# Mutations in a nanobody designed against 7,8-dihydroneopterin aldolase

The target was 7,8-dihydroneopterin aldolase from a Lentisphaerota bacterium: MAERPLDRIRIRDWDLACLVGVYEEERRAPRTIRVDLTIHLTPADRHDDLARTVDYARLQQAIAEALAATAYRLIESVAERIAAVVLNDTRVAAVTVCVGKPGALPGARTVEVEITRSRENGLT

The starting nanobody, numbered sequentially along its chain, was: QVQLVESGGGLVQAGGSLRLSCAVSGRTSNIKMTGWFRQAPGKEREFVATIWWSNGQILYADSVKGRFTISRDTAKNMVFLQMNSLKIEDTALYYCAVAVSRSGSSDPDPATLDYWGQGTQVTVSS

Predicted starting complex, target first:
């Protein structure tokens, strides 16, 4: 029997406040970062029941609180923290996180890091 | 077209408390973030606390976490900073500031503080 494909939730173009950067002027005030998430769910019958799927509104709040709790030097570290928060939900099999730092490189629209993390290393 | 007026500064002994208020007027529909910043003599201005409109996110500087609380009264267009357990190092000119959304842009702007108040002095004595 073929395995059931993973379901996905995508959150796109999500602006968050984050204190991030290595330079002193970057440390003096939070900035906007842009986050894209692709969340791969463990297959399940959900019966139109929020308790049986990822509550993306609560997830959004958890991520915002996590990023408010501390400062970061690198957007890579921000992406790792977001991935960890998403993976706390056992229904999540994997997450792809893209974090952008708009205006960080003169002449470029943004600089982005993208990571993929899974609950088990055999899941791709 | 956003005007900011701070109040509530003064002289206080170390360990004491003050509450700062910021009245926000003018074109307030485009406000993205409000916050408190401070500048001590001979130092660069630094953020103290910010509250972001889109998701309610609140961020504090490490030096004030657990002692200061930012809050907002949207009906009155007021922003507050409750400062507890004040230290001599908290002595500074405190500013209220806002960042506004820019019309017509599809990309997020970096946090840019577009409007500033005159500041209110907080002096903490031993």

All structures and outcomes described here were predicted by a model, and none was measured experimentally.

## Arginine, leucine and tyrosine in place of Lys32, Trp52 and Ser101

In the starting nanobody, Lys32 in CDR1 grazed target Thr32, Trp52 in CDR2 packed against target Ala17, Pro30 and Arg31, and Ser101 in CDR3 made no steady contact. Under these mutations, the predicted interaction was essentially unaffected, and the parent sequence was retained. Arg32 and Tyr101 hydrogen-bonded to target Thr32 and Asp15 respectively, while Leu52 lay against target Asp15 and Leu16. These gains may have offset the lost tryptophan packing.

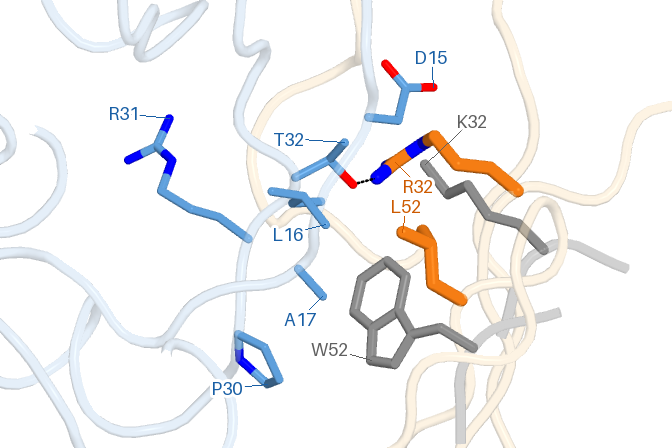
Leucine in place of Trp52 and arginine in place of Lys32 near target Asp15, Ala17 and Thr32, with old side chains gray, new ones orange and target residues blue. Here and below, any dashes link polar atoms that lie close in one sampled model; the text follows the consensus of the predictions, so the two can differ.

## Tyrosine, glutamine and tyrosine in place of Leu59, Asp107 and Pro108

Leu59 in CDR2 rested on target Ala17, Cys18, Pro30 and Ala68. In CDR3, Asp107 formed salt bridges with target Arg34 and Arg109, and Pro108 packed against target Asp15, Thr32, Arg34 and Pro102. The design showed greatly reduced predicted binding. It had no reliable placement, perhaps because charge pairing was lost as bulky rings entered packed sites.

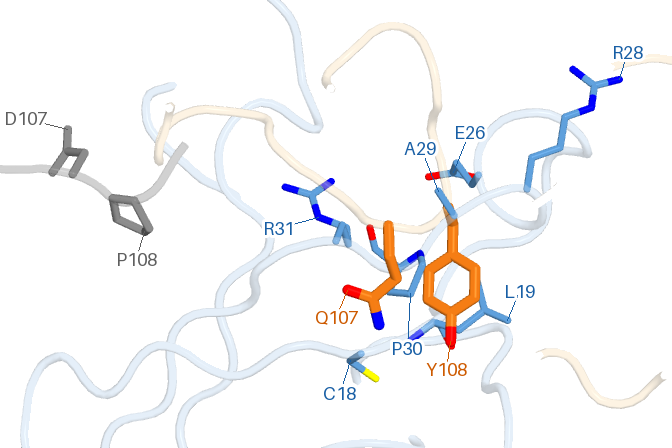
Tyrosine in place of Pro108 and glutamine in place of Asp107, superimposed on the parent pose, with target Arg28, Pro30 and Arg31.

## Alanine, glutamate and aspartate in place of Gln57, Pro108 and Pro110

Gln57 in CDR2 packed against target Ala17 and Ala64 and hydrogen-bonded to their backbones. Pro108 was packed as before, and Pro110 brushed target Arg31 and Pro102. This design probably bound far less strongly, according to the model, which could not position it with confidence. Alanine cannot make glutamine's hydrogen bonds, and removing the prolines may have loosened CDR3.

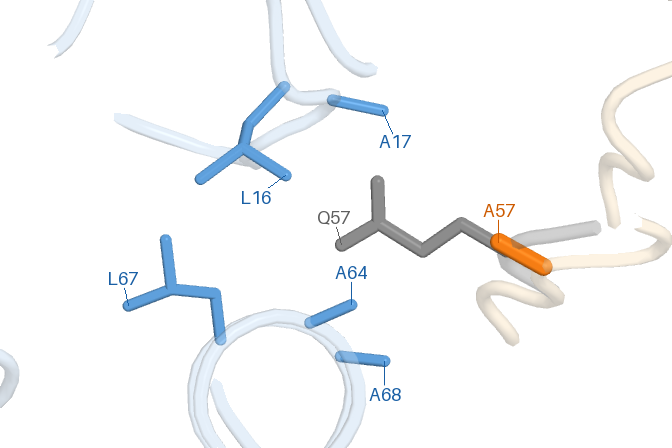
Alanine in place of Gln57, superimposed on the parent pose, with target Ala17 and Ala64.

## Histidine, valine and threonine in place of Asn55, Ile58 and Ser106

In CDR2, Asn55 lightly touched target Asp15 and Leu16, and Ile58 grazed target Ala68. The backbone of Ser106 hydrogen-bonded to target Arg34. With these mutations, interaction was predicted to be disfavoured. No dependable pose emerged, and the slight original contacts did not explain the decline.

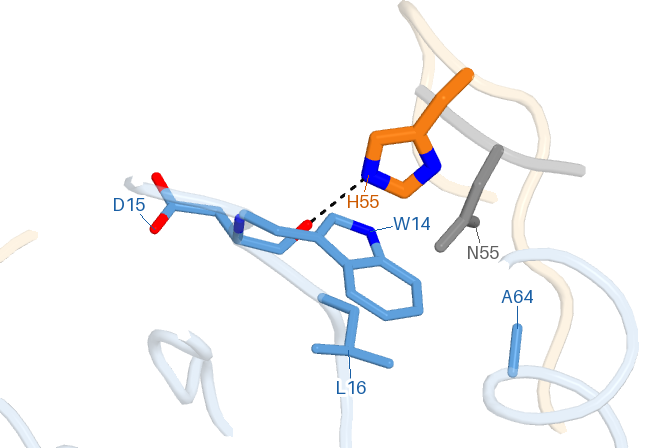
Histidine in place of Asn55, with target Trp14, Asp15 and Leu16.

## Threonine, leucine, glutamine and isoleucine in place of Asn55, Ile58, Leu59 and Pro110

Asn55, Ile58 and Pro110 were peripheral, whereas Leu59 covered the patch around target Cys18 and Pro30. The design showed much weaker predicted binding, and its placement was uncertain. A polar amide plausibly suited that largely nonpolar patch poorly, although this mutation was not tested alone.

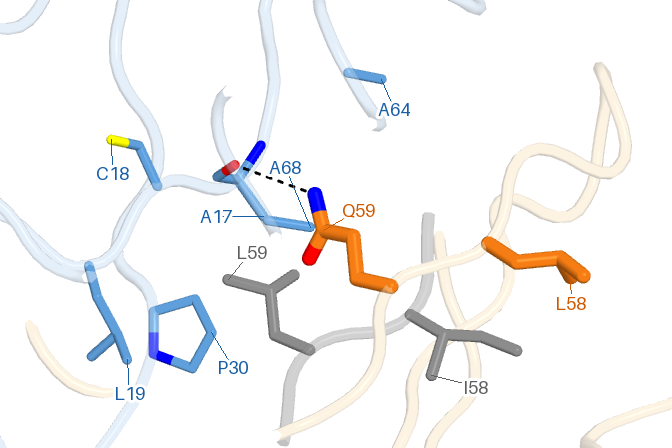
Glutamine in place of Leu59 and leucine in place of Ile58, with target Cys18, Pro30 and Ala68.

## Tyrosine, glycine and glycine in place of Trp52, Leu59 and Ser106

Trp52 and Leu59 both packed against target Ala17 and Pro30, while Ser106 bonded to target Arg34 through its backbone. This design was expected to bind far less strongly. The model found no convincing arrangement, possibly because shrinking both CDR2 side chains left their shared patch uncovered.

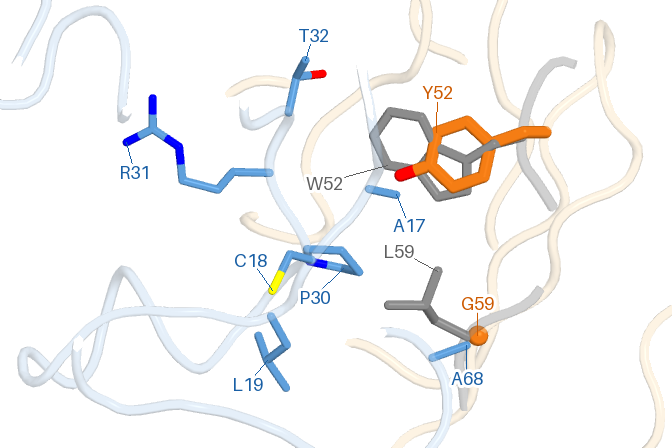
Glycine in place of Leu59 and tyrosine in place of Trp52, superimposed on the parent pose, with target Ala17, Cys18 and Pro30.

## Histidine, phenylalanine and valine in place of Lys32, Trp52 and Gln57

Lys32 skimmed target Thr32, Trp52 lay on target Ala17, Pro30 and Arg31, and Gln57 bonded to the target backbone. Under these mutations, predicted interaction was strongly disfavoured, with no trustworthy pose. Valine, like alanine, lacks a hydrogen-bonding side chain, which may have contributed.

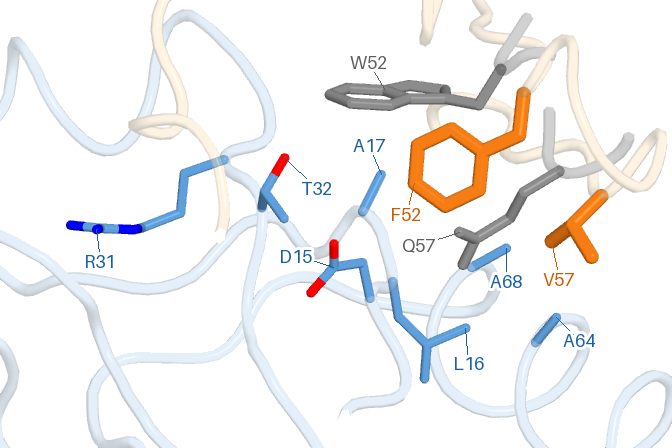
Phenylalanine in place of Trp52 and valine in place of Gln57, with target Ala17, Arg31 and Ala64.

## Arginine, leucine and tyrosine in place of Lys32, Trp52 and Asn55

Trp52 packed against the target, whereas Lys32 and Asn55 only brushed the strands carrying target Thr32 and Asp15. The design showed improved predicted binding and became the parent sequence. Arg32 formed a salt bridge with target Asp15, and Leu52 packed against target Leu16 and Ala17. Tyr55 lay on target Trp14, hydrogen-bonding to it and to the backbone of target Asp15, while Asp107 lost its bridge to target Arg34.

Arg32 and Leu52 had brought no gain alongside Tyr101, so a larger, more hydrophobic residue at position 55 may have made the difference.

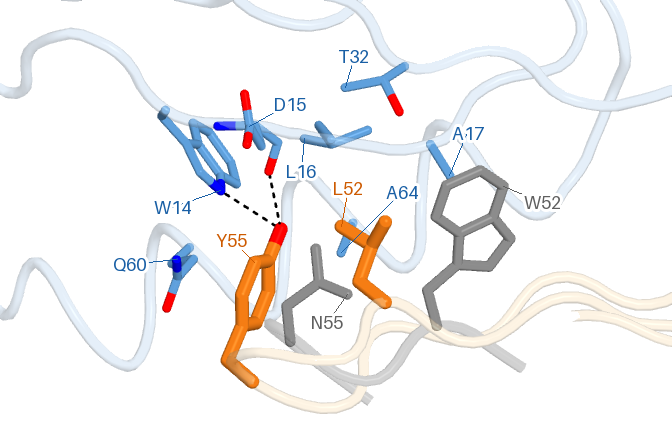
Leucine in place of Trp52 and tyrosine in place of Asn55, with target Trp14, Asp15, Leu16 and Ala17.

## Glycine, valine and leucine in place of Tyr55, Leu59 and Asp109

Tyr55 engaged target Trp14 and Asp15, Leu59 retained its patch, and Asp109 in CDR3 had no steady partner. By prediction, this design probably bound less strongly. The pose shifted, Gly55 and Leu109 made no lasting contact, and Val59 reached target Ala17 and Pro30 but not Cys18 or Ala68. Reduced CDR2 packing was a likely cause.

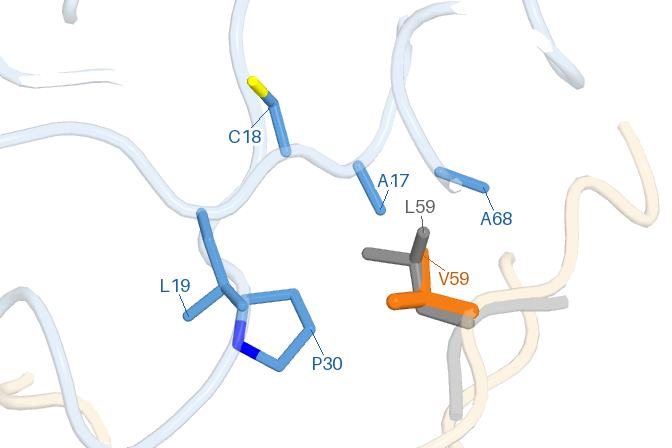
Valine in place of Leu59, with target Ala17, Cys18, Pro30 and Ala68.

## Threonine, aspartate and glycine in place of Ile58, Ser106 and Asp109

Ile58 grazed target Ala68, while neither Ser106 nor Asp109 steadily touched the target in this parent. Under these mutations, predicted interaction was favoured, and all were carried forward. Thr58 and Asp106 had no steady partners, Gly109 only brushed target Arg31 and Pro102, and framework Phe47 lost a backbone hydrogen bond to target Arg28. The contacts did not account for the gain.

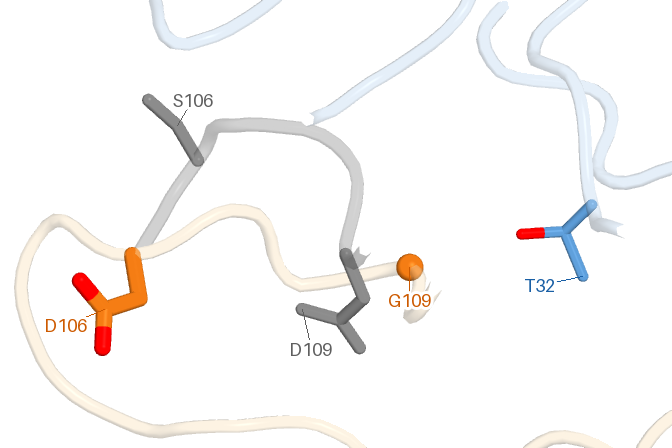
Aspartate in place of Ser106 and glycine in place of Asp109, with the parent superimposed on the new pose near target Thr32.

## Phenylalanine, methionine and methionine in place of Met33, Pro108 and Leu113

Met33 in CDR1 lightly touched target Ala17, Pro30 and Thr32, while Pro108 and Leu113 in CDR3 made no consistent contact. The design showed sharply reduced predicted binding. In a shifted pose, Phe33 packed on target Thr32, and Met108 lay against target Ala17, Pro30 and Arg31, with a backbone hydrogen bond to Pro30. Met113 had no steady partner. The nanobody's Phe37, Thr50 and Lys65 lost contacts, but this exchange did not clearly explain so large a decline.

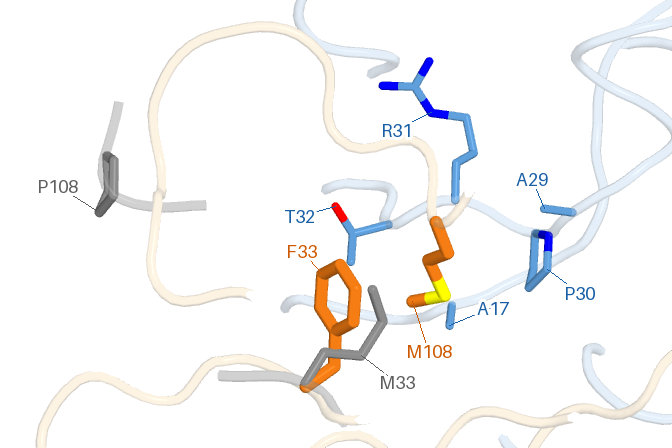
Methionine in place of Pro108 and phenylalanine in place of Met33, with the parent superimposed on the new pose near target Ala17, Pro30 and Thr32.

## Asparagine, tryptophan, tyrosine and glutamate in place of Arg32, Gln57, Ser105 and Gly109

Arg32 paired with target Asp15, and Gln57 bonded to the backbone of target Ala17. Ser105 had no steady contact, and Gly109 skimmed target Arg31 and Pro102. This design was predicted to bind far less strongly and could not be placed reliably. Losing the salt bridge and the glutamine amide together may have been responsible.

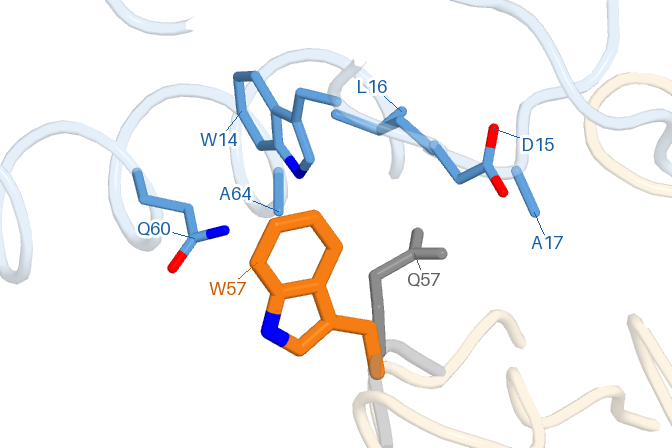
Tryptophan in place of Gln57, superimposed on the parent pose, with target Leu16, Ala17 and Ala64.

## Phenylalanine, methionine, glycine and methionine in place of Met33, Pro108, Thr112 and Leu113

Met33 grazed target Ala17, Pro30 and Thr32, and the three CDR3 residues lacked steady contacts. With these mutations, predicted interaction was favoured, and the design became the parent sequence. The pose shifted, Phe33 packed on target Thr32, and Met108 spanned target Ala17, Pro30, Arg31 and Thr32, again bonding to the Pro30 backbone.

Only Gly112 distinguished this design from the much poorer one with the other three mutations. Since it made no steady contact, glycine probably acted indirectly, perhaps allowing CDR3 a backbone conformation that threonine resisted.

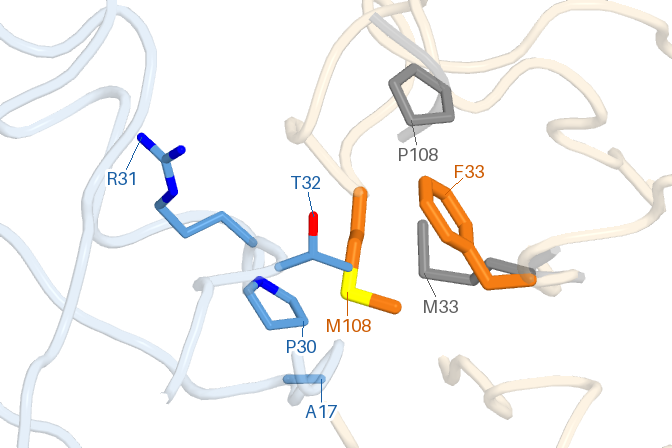
Methionine in place of Pro108 and phenylalanine in place of Met33, with the parent superimposed on the new pose near target Pro30, Arg31 and Thr32.

## Methionine, serine and lysine in place of Phe33, Thr50 and Arg102

Phe33 packed on target Thr32, and Thr50 in CDR2 brushed target Pro30. Arg102 in CDR3 formed a salt bridge with target Asp13, though close to the like-charged target Arg34. The design showed greatly reduced predicted binding. Ser50 still brushed target Pro30, but Met33 and Lys102 had no steady partners, and Asp106 lost the salt bridge to target Arg31 that it held in the parent. These combined losses likely weakened the hold on the target's strands.

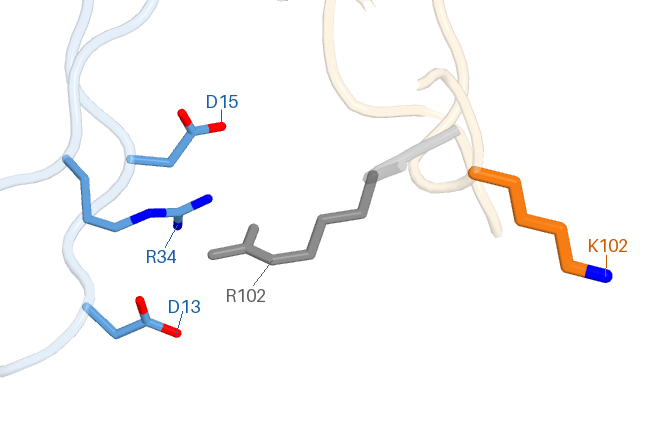
Lysine in place of Arg102, with target Asp13, Asp15 and Arg34.

## Tyrosine, threonine and alanine in place of Leu52, Asp107 and Gly109

Leu52 packed against target Leu16 and Ala17, while Asp107 and Gly109 skimmed the region around target Pro30. The model suggested that this design probably bound less strongly. The CDR3 contacts at the mutated positions remained slight, and Tyr52 added packing on target Asp15 and a hydrogen bond to target Thr32. However, Arg32 lost its hydrogen bond to that threonine, Phe33 its packing there, and Gln57 its bond to target Ala64. The ring may have displaced useful neighbours.

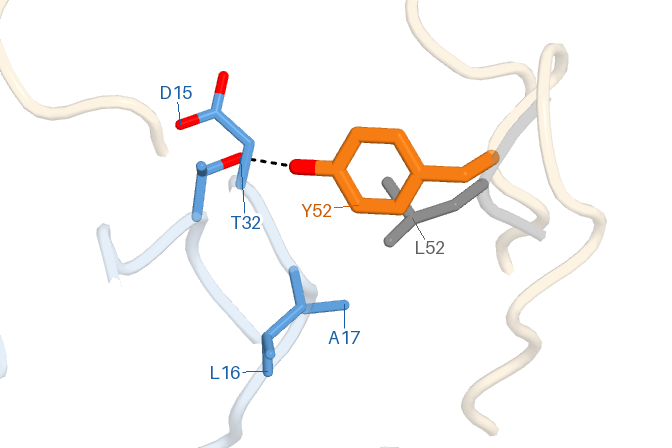
Tyrosine in place of Leu52, with target Asp15, Leu16, Ala17 and Thr32.

## Isoleucine, isoleucine and threonine in place of Thr34, Tyr55 and Val100

Tyr55 packed against target Trp14 and Gln60 and hydrogen-bonded to target Trp14 and Asp15. Thr34 in CDR1 and Val100 in CDR3 made no steady contact. Under these mutations, predicted interaction was favoured, giving a new parent sequence. Ile55 kept only the packing on target Gln60, suggesting that tyrosine's hydrogen bonds were dispensable, and Ile34 and Thr100 had no steady partners. Arg102 no longer lay close to target Arg34, possibly easing repulsion, but no single mutation could be credited.

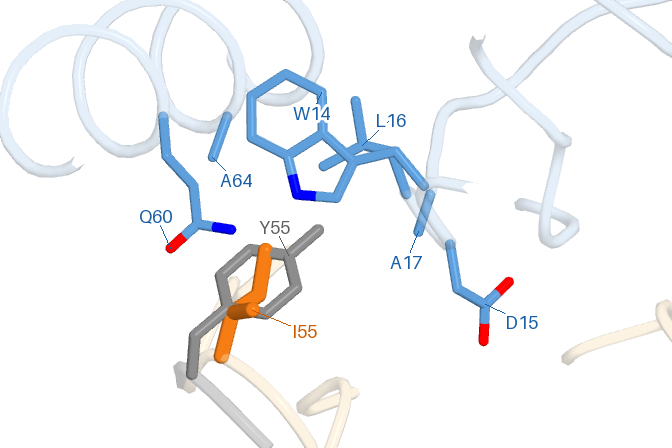
Isoleucine in place of Tyr55, with target Trp14, Asp15 and Gln60.

## Tyrosine, tryptophan and glutamate in place of Arg32, Gln57 and Met108

Arg32 engaged target Asp15 and Thr32, Gln57 bonded to the backbones of target Ala17 and Ala64, and Met108 covered target Ala17 and Pro30 to Thr32. The design showed far weaker predicted binding and no credible pose. It removed a charge pair and an amide while placing an acid on a partly nonpolar surface, any of which could have contributed.

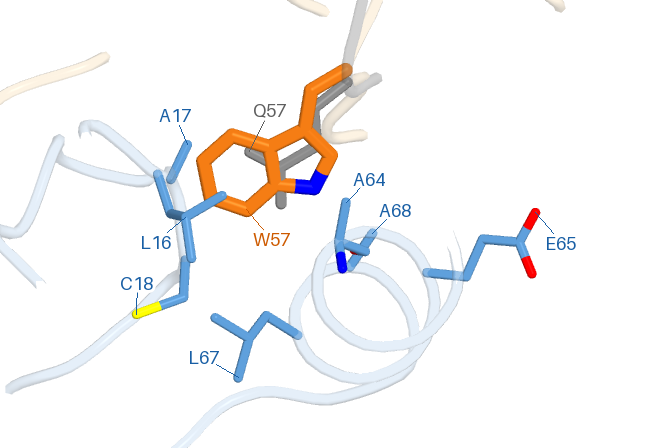
Tryptophan in place of Gln57, superimposed on the parent pose, with target Ala17, Ala64 and Ala68.

## The resulting sequence and the target's preferences

The best design overall was the one that introduced Ile34, Ile55 and Thr100. It had a confidently modelled interface and far better predicted binding than the starting nanobody.

Its sequence was: QVQLVESGGGLVQAGGSLRLSCAVSGRTSNIRFIGWFRQAPGKEREFVATILWSIGQTLYADSVKGRFTISRDTAKNMVFLQMNSLKIEDTALYYCAVATSRSGSDDMGPAGMDYWGQGTQVTVSS

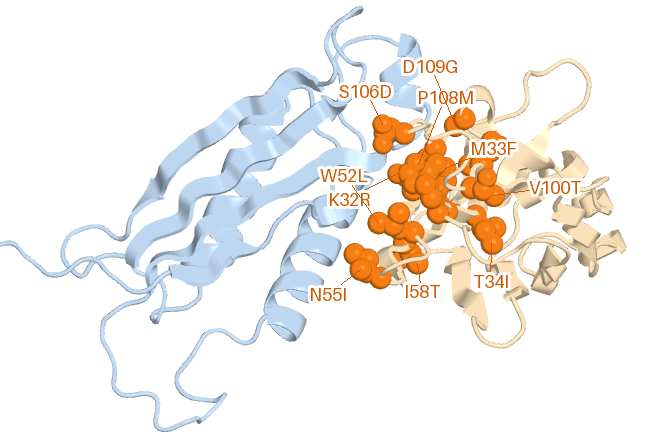
The final complex, with the target pale blue, the nanobody pale orange and side chains differing from the start as orange spheres.

The predictions favoured hydrophobic cover around target Ala17 and Pro30, supplied by the nanobody's Leu59, Met108 and framework Phe47. Beside these, Leu52 packed on target Leu16, Phe33 on target Thr32 and Ile55 on target Gln60. The favoured polar partners were Gln57 for the backbones of target Ala17 and Ala64, Arg32 for target Asp15 and Thr32, and Asp106 for target Arg31 and Thr32. Met108 and Phe33 were beneficial only in the design that added glycine at position 112.

The predictions argued against replacing Gln57 or Leu59, removing Arg32, putting glutamate at position 108, or using tyrosine or phenylalanine at position 52. Because these mutations always came with others, they were best read as cautions rather than individually established effects.